Q: The target is a DUF1801 domain-containing protein from Pedobacter: MKTDFVEIFQTIRAEIQPYAVQGLNATVNSETSYQLFTAKAIATDDNAKDEIFFAGVEIKKDHVSLKFMETKNGDQTSIFHPELLKLLNDKSSLKITELDDLLLEKISVALATTFTHFKHNEWV

The starting antibody Fv, numbered sequentially along each chain, is: VH: EVQLQQSGAELVKPGASVKLSCTASGFTSDIYYIHWVKQRPEKGLEWIGRISLKSGKTKYDPKFQDKATITADTSSNTAYLQLSSLTSEDTAVYYCAGETKYGMSYWGQGTTLTVSS VL: DIQMTQSPASLSASVGETVTITCRASGNNGGLTAWYQQKQGKSPQLLVYNARNLLDGVPSRFSGSGSGTQYSLKINSLQPEDFGSYYCQHNLVLPFTFGGGTKLEIK

Predicted structure:
Amino acid sequence: MKTDFVEIFQTIRAEIQPYAVQGLNATVNSETSYQLFTAKAIATDDNAKDEIFFAGVEIKKDHVSLKFMETKNGDQTSIFHPELLKLLNDKSSLKITELDDLLLEKISVALATTFTHFKHNEWV
Amino acid sequence: EVQLQQSGAELVKPGASVKLSCTASGFTSDIYYIHWVKQRPEKGLEWIGRISLKSGKTKYDPKFQDKATITADTSSNTAYLQLSSLTSEDTAVYYCAGETKYGMSYWGQGTTLTVSS
Amino acid sequence: DIQMTQSPASLSASVGETVTITCRASGNNGGLTAWYQQKQGKSPQLLVYNARNLLDGVPSRFSGSGSGTQYSLKINSLQPEDFGSYYCQHNLVLPFTFGGGTKLEIK
């Protein structure tokens, strides 16, 4: 069980870091924040062309924040299985004050599921 | 349910080319990619490459880049694997596999290719 | 360039035993690891995707685990239909390499 926010951050960053290959860049990479976006701008439904947020972890005052890609209408059921959605507050984020091995495994699955979605949209 | 039907066995001479086919039927909208996999007994399973059924874009293992060409006809839900300059090293069973959101979850029955003089 | 080192290459076991097959990736693959079963003369069949998720219809005596570079497939209480070959596969970076396989034989 990890409760130190720097330790929690570094552990989750290590889970995200392997995805910084194959079309994803660490657009934010600091001691307190690590965030991946698509390497290329992608045409979206509103005709904008933007780098798409994949996932990121950041130290906040009272928690470690973990966020995943979010759809514009908030419908994550097209991306995540129902079991994974129960982990996520606000359908795309998690506030973490304690990190055990079970939660870390669920985070790893959520990252893999998000990457599969990016691959199937050909964003990576 | 999705089914992948592959073309029949091939017996070919060294130096020739061959084109194998893989036709998807059923709920094919769930398939994002068709992968091709080679199997020789002593080498196990080898990933050759994949094609997107939406865009037609391909990716290959570099060691197959000059051997294999993957194409698709989206109107018939058929992917093709063309193998060129055949040698005895190309004697194998070739599988196609359909990738869904659950991974490579549908497999064809395999096509046996024998390269013999 | 990620290689999957699968062990053991062969394994003899009796019905009712529990066995574990392992794969080591040469680099962190983000948990994008799949496991396949191939019975003699048949096509491979997906058992596990994303390291731990069982495909629908796969018996619950199968389980996948692992993260980073180390992954395992565990088969509890072996049944006669479980004998055959097993392969892991890496799915994060191209090429999507397979492990060398494990032949599971009846003792």

A: Every structure and every effect on binding here is a computed prediction, not a measurement.

Q: What do heavy-chain Y33S, E99Y and Y102H do?

A: Predicted affinity decreases sharply. In the starting design, heavy-chain Tyr33 and Glu99 both engage target Lys119 and His120, while heavy-chain Tyr102 has no steady contact. The variant cannot be placed reliably, so disruption of that patch is only an inference.

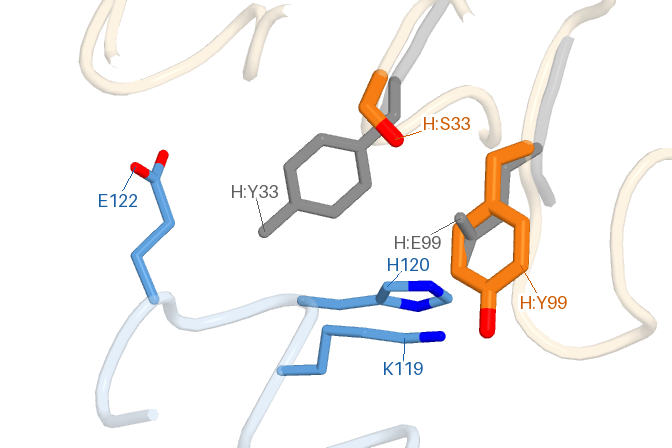
Heavy-chain Y33S and E99Y are overlaid on the starting pose near target Lys119, His120 and Glu122, with old side chains gray, new ones orange and target residues blue. Here and below, any dashes link polar atoms that lie close in one sampled model; the discussion ignores those that don't recur across predictions.

Q: What about light-chain N28L, L92F and V93F?

A: They are expected to reduce affinity greatly. Both phenylalanines rest against target Pro18, but light-chain Leu28 only grazes it, and light-chain Leu32 loses its packing against target Tyr19. The added bulk may unsettle this hydrophobic patch.

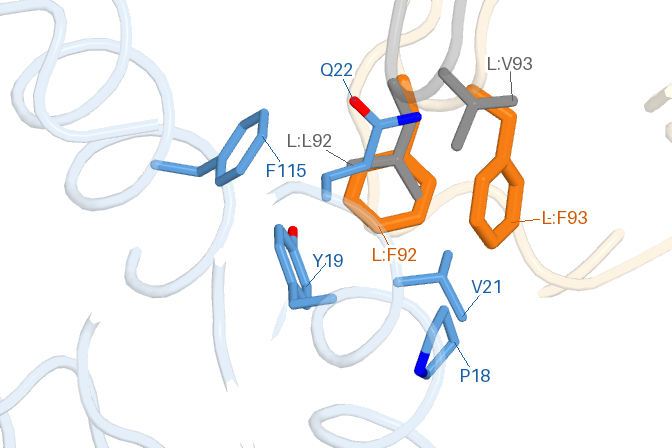
Light-chain L92F and V93F appear with target Pro18, Tyr19, Gln22 and Phe115.

Q: And heavy-chain Y32Q, Y33M and T100F?

A: Again, predicted affinity falls steeply. Heavy-chain Gln32 adds a hydrogen bond to target His120, but Met33 trades target Lys119 and His120 for Glu122, and heavy-chain Phe100 finds no steady partner. Heavy-chain Glu99 also loses its salt bridge to target Lys119. Removing the ring at position 33 may contribute.

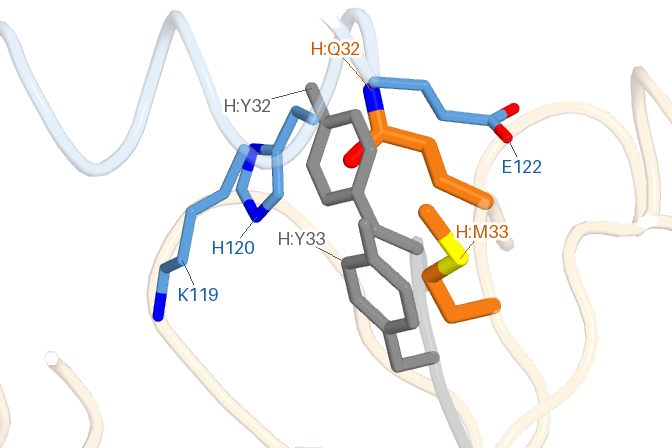
Heavy-chain Y33M and Y32Q are shown with target Lys119, His120 and Glu122.

Q: How do heavy-chain Y32F, R50K and E99R fare?

A: A large decrease in affinity is predicted, with no dependable bound arrangement. Heavy-chain Glu99 pairs with target Lys119 in the baseline, so arginine there plausibly turns attraction into repulsion, though the other swaps could matter too.

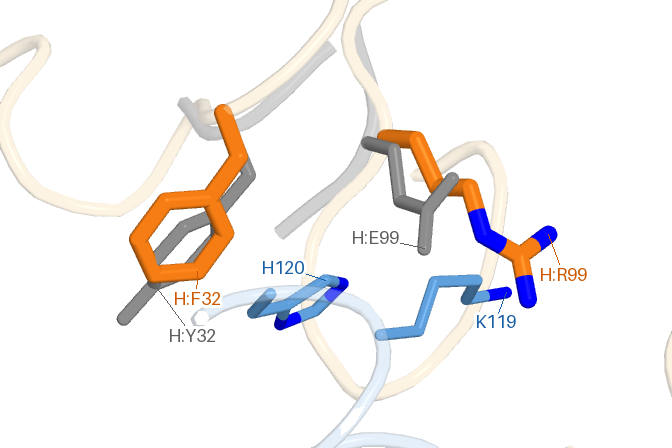
Heavy-chain E99R and Y32F are overlaid on the baseline pose beside target Lys119 and His120.

Q: What happens with heavy-chain Y33W plus light-chain G30M and N50R?

A: Predicted affinity decreases. The tryptophan still lies against target Lys119 and His120, the methionine covers target Pro18 and Tyr19, and the arginine reaches target Thr113. However, backbone hydrogen bonds involving target Lys119 and Tyr19 go, as do the heavy-chain Glu99 salt bridge and the contact of light-chain Asn28 with target Pro18. No single loss is clearly responsible.

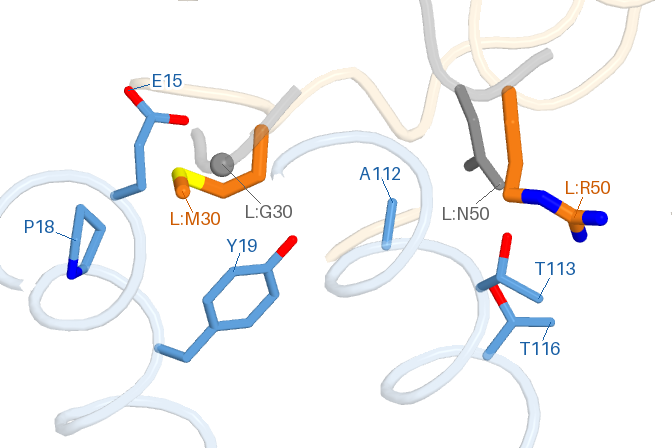
Light-chain G30M and N50R appear with target Pro18, Tyr19, Ala112 and Thr113.

Q: And heavy-chain K57H with light-chain G30E and L92W?

A: This variant is expected to reduce affinity. Heavy-chain position 57 only brushes target Glu122 either way. The glutamate meets target Pro18 and the tryptophan adds target Gln22, but light-chain Asn28 and Leu32 lose target Pro18 and Tyr19, respectively. Larger side chains may be displacing their neighbors.

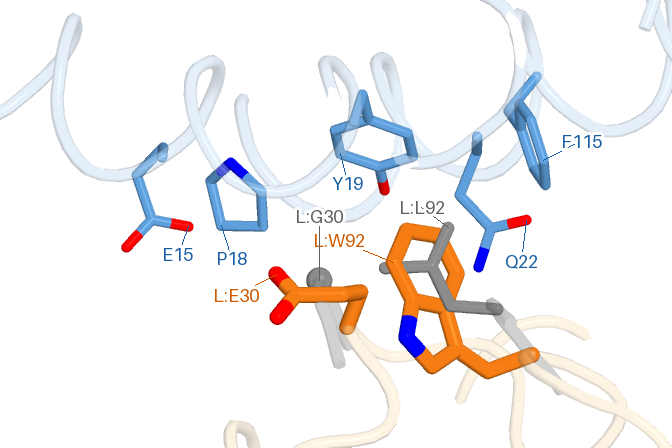
Light-chain L92W and G30E are drawn with target Pro18, Tyr19, Gln22 and Phe115.

Q: What about heavy-chain Y33F with light-chain G30A and V93A?

A: Predicted affinity increases, and this variant replaces the starting design as the baseline. Heavy-chain Phe33 keeps the ring against target Lys119 and His120 without tyrosine's hydrogen bond, suggesting the hydroxyl is dispensable. Light-chain Ala30 adds packing against target Pro18 and Tyr19, perhaps because a methyl fits without crowding. Light-chain Ala93, like the valine, hardly reaches the target. The swaps share the credit.

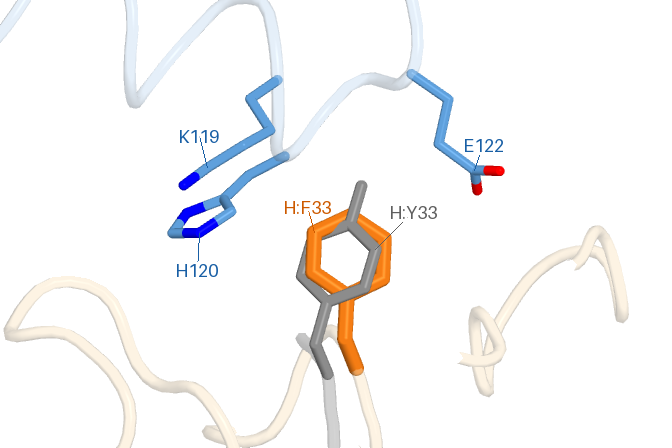
Heavy-chain Y33F is shown with target Lys119, His120 and Glu122.

Q: From there, what do light-chain T33L, N53V and A93D do?

A: They are expected to enhance affinity, and all carry forward. Light-chain Val53 gains a hydrophobic contact with target Val109, and light-chain Asp93 settles against target Gln22, while light-chain Leu33 has no steady contact. The backbone of light-chain Asn91 hydrogen-bonds to target Lys119 as the heavy-chain Glu99 salt bridge disappears, so that bridge seems unnecessary.

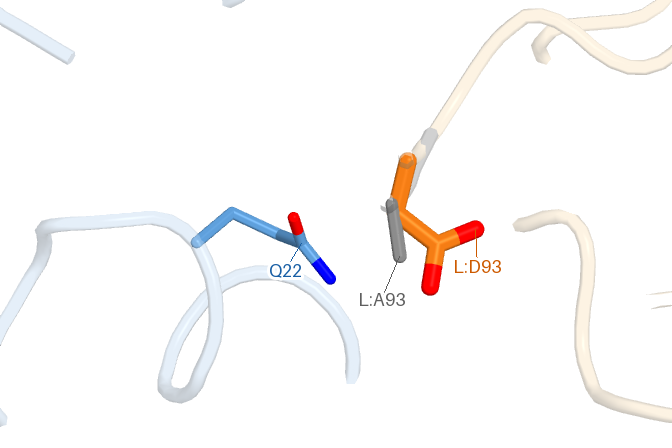
Light-chain A93D appears beside target Gln22.

Q: How about heavy-chain S52G, K54R and E99D?

A: Predicted affinity is essentially unchanged, so the baseline stays. The aspartate preserves glutamate's hydrogen bond to target His120, and the arginine makes no steady contact. Glycine gives up serine's hydrogen bond to target Glu122, but new packing there by heavy-chain Phe33 and Lys57 may compensate.

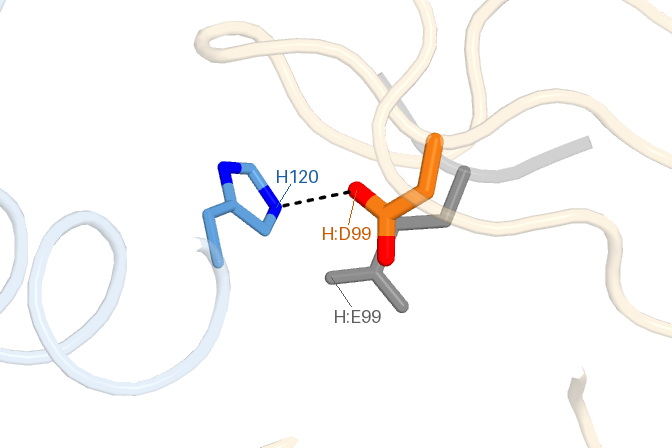
Heavy-chain E99D is drawn with target His120.

Q: And heavy-chain S52T and T100I with light-chain F96T?

A: Expected affinity holds about level, and the swaps are not kept. Heavy-chain Thr52 retains a hydroxyl and the hydrogen bond to target Glu122, adding some packing. The other two positions have little or no target contact before or after.

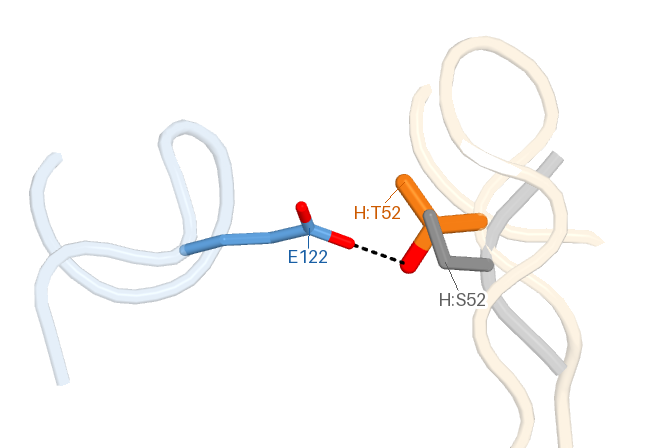
Heavy-chain S52T is shown beside target Glu122.

Q: What comes of heavy-chain F33P and T100E with light-chain L32I?

A: Predicted affinity drops steeply, and the variant has no trustworthy pose. In the baseline, heavy-chain Phe33 leans on target His120, and light-chain Leu32 sits among target Tyr19, Ala112 and Phe115. Losing the ring or shifting the side chain's branch point could spoil either fit.

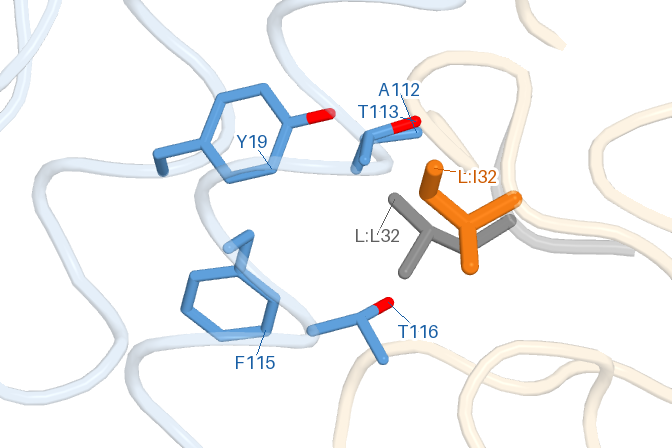
Light-chain L32I is overlaid on the baseline pose near target Tyr19, Ala112 and Phe115.

Q: What about heavy-chain F33V and S55P with light-chain L92K?

A: These are expected to reduce affinity greatly. With no reliable placement, the reasons are conjecture: valine removes the ring from target His120, proline removes a hydroxyl that bonds to target Glu122, and lysine brings charge to where leucine meets target Tyr19 and Phe115.

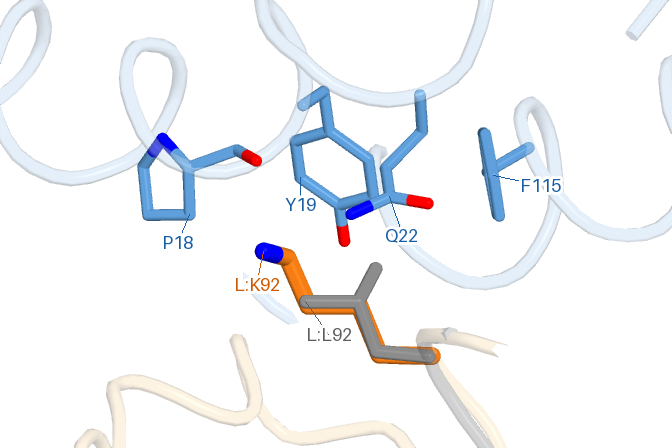
Light-chain L92K is overlaid on the baseline pose near target Pro18, Tyr19, Gln22 and Phe115.

Q: How do light-chain D93S, L94V and F96Y fare?

A: Predicted affinity increases, making this the new baseline. The contacts do not explain why. The serine touches target Gln22 less than aspartate does, the valine has no steady partner, and the tyrosine skims target Lys119 just as phenylalanine does.

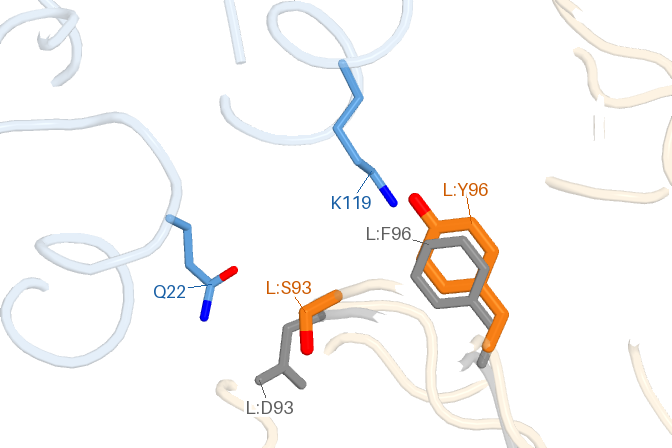
Light-chain D93S and F96Y appear with target Gln22 and Lys119.

Q: And heavy-chain S55K with light-chain L32Y and R52Y?

A: A large loss of affinity is predicted. Light-chain Tyr32 adds hydrogen bonds to the target backbone at Ala112 and Thr116. But replacing light-chain Arg52 removes its salt bridge with target Glu105, and replacing heavy-chain Ser55 removes its hydrogen bond to target Glu122. Those losses may outweigh the gains, or tyrosine may be too bulky at light-chain position 32.

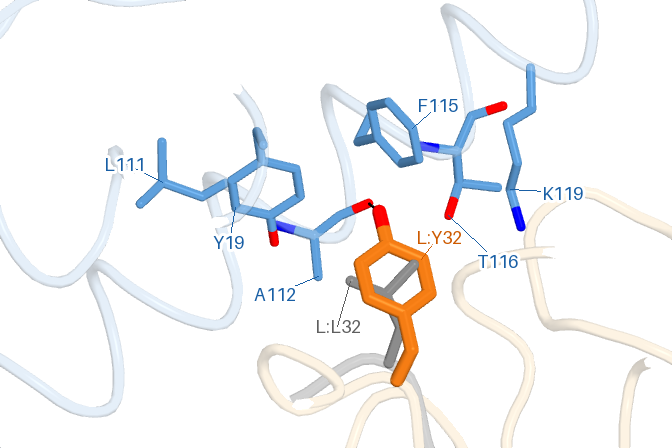
Light-chain L32Y is drawn with target Tyr19, Ala112, Phe115 and Thr116.

Q: What do heavy-chain Y32R and S55A with light-chain Y49F do?

A: They are expected to reduce affinity, so the baseline stands. The arginine keeps tyrosine's contact with target His120, and the light-chain framework swap loses only a faint touch on target His81. Alanine cannot make serine's hydrogen bond to target Glu122, a plausible cost, though it is not tested alone.

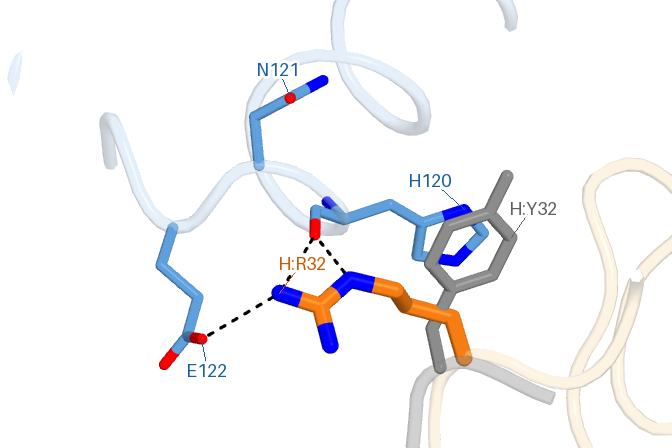
Heavy-chain Y32R is shown with target His120, Asn121 and Glu122.

Q: Which design comes out best overall?

A: The one carrying heavy-chain Y33F and light-chain G30A, T33L, N53V, V93S, L94V and F96Y. Its predicted affinity is far above the starting design's, and its interface is modelled with confidence. Its sequence is: VH: EVQLQQSGAELVKPGASVKLSCTASGFTSDIYFIHWVKQRPEKGLEWIGRISLKSGKTKYDPKFQDKATITADTSSNTAYLQLSSLTSEDTAVYYCAGETKYGMSYWGQGTTLTVSS VL: DIQMTQSPASLSASVGETVTITCRASGNNAGLLAWYQQKQGKSPQLLVYNARVLLDGVPSRFSGSGSGTQYSLKINSLQPEDFGSYYCQHNLSVPYTFGGGTKLEIK

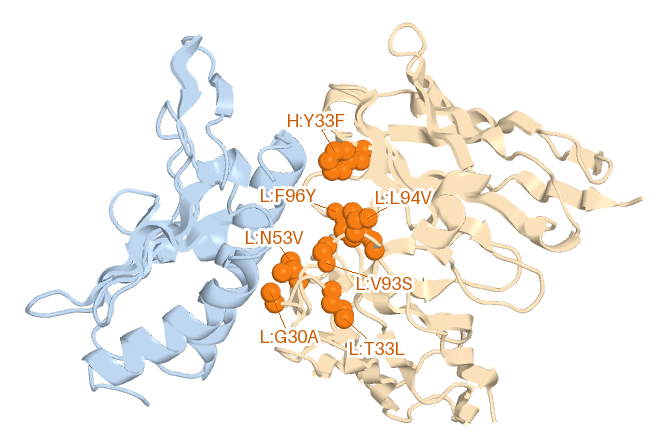
The whole final complex shows the target in pale blue and the binder in pale orange, with side chains that differ from the start as orange spheres.

Q: What does this target want from a binder?

A: The predictions favor modest hydrophobic side chains around target Pro18, Tyr19, Ala112 and Phe115, supplied by light-chain Ala30, Leu32 and Leu92. Light-chain Val53 adds packing on target Val109, and light-chain Arg52 offers a positive charge to target Glu105.

Around target Lys119 and His120, they favor aromatic rings at heavy-chain positions 32 and 33 and an acidic residue at heavy-chain 99, whose hydrogen bond persists even when its salt bridge does not. Target Glu122 suits small hydroxyl side chains at heavy-chain 52 and 55, with 52 appearing more tolerant.

The predictions disfavor variants that remove the ring at heavy-chain 33, the acid at 99 or the serine at 55, and those that put bulk or charge at light-chain 30 or 92 or replace light-chain Leu32. Because the swaps always come in groups, each preference for a single position remains an inference.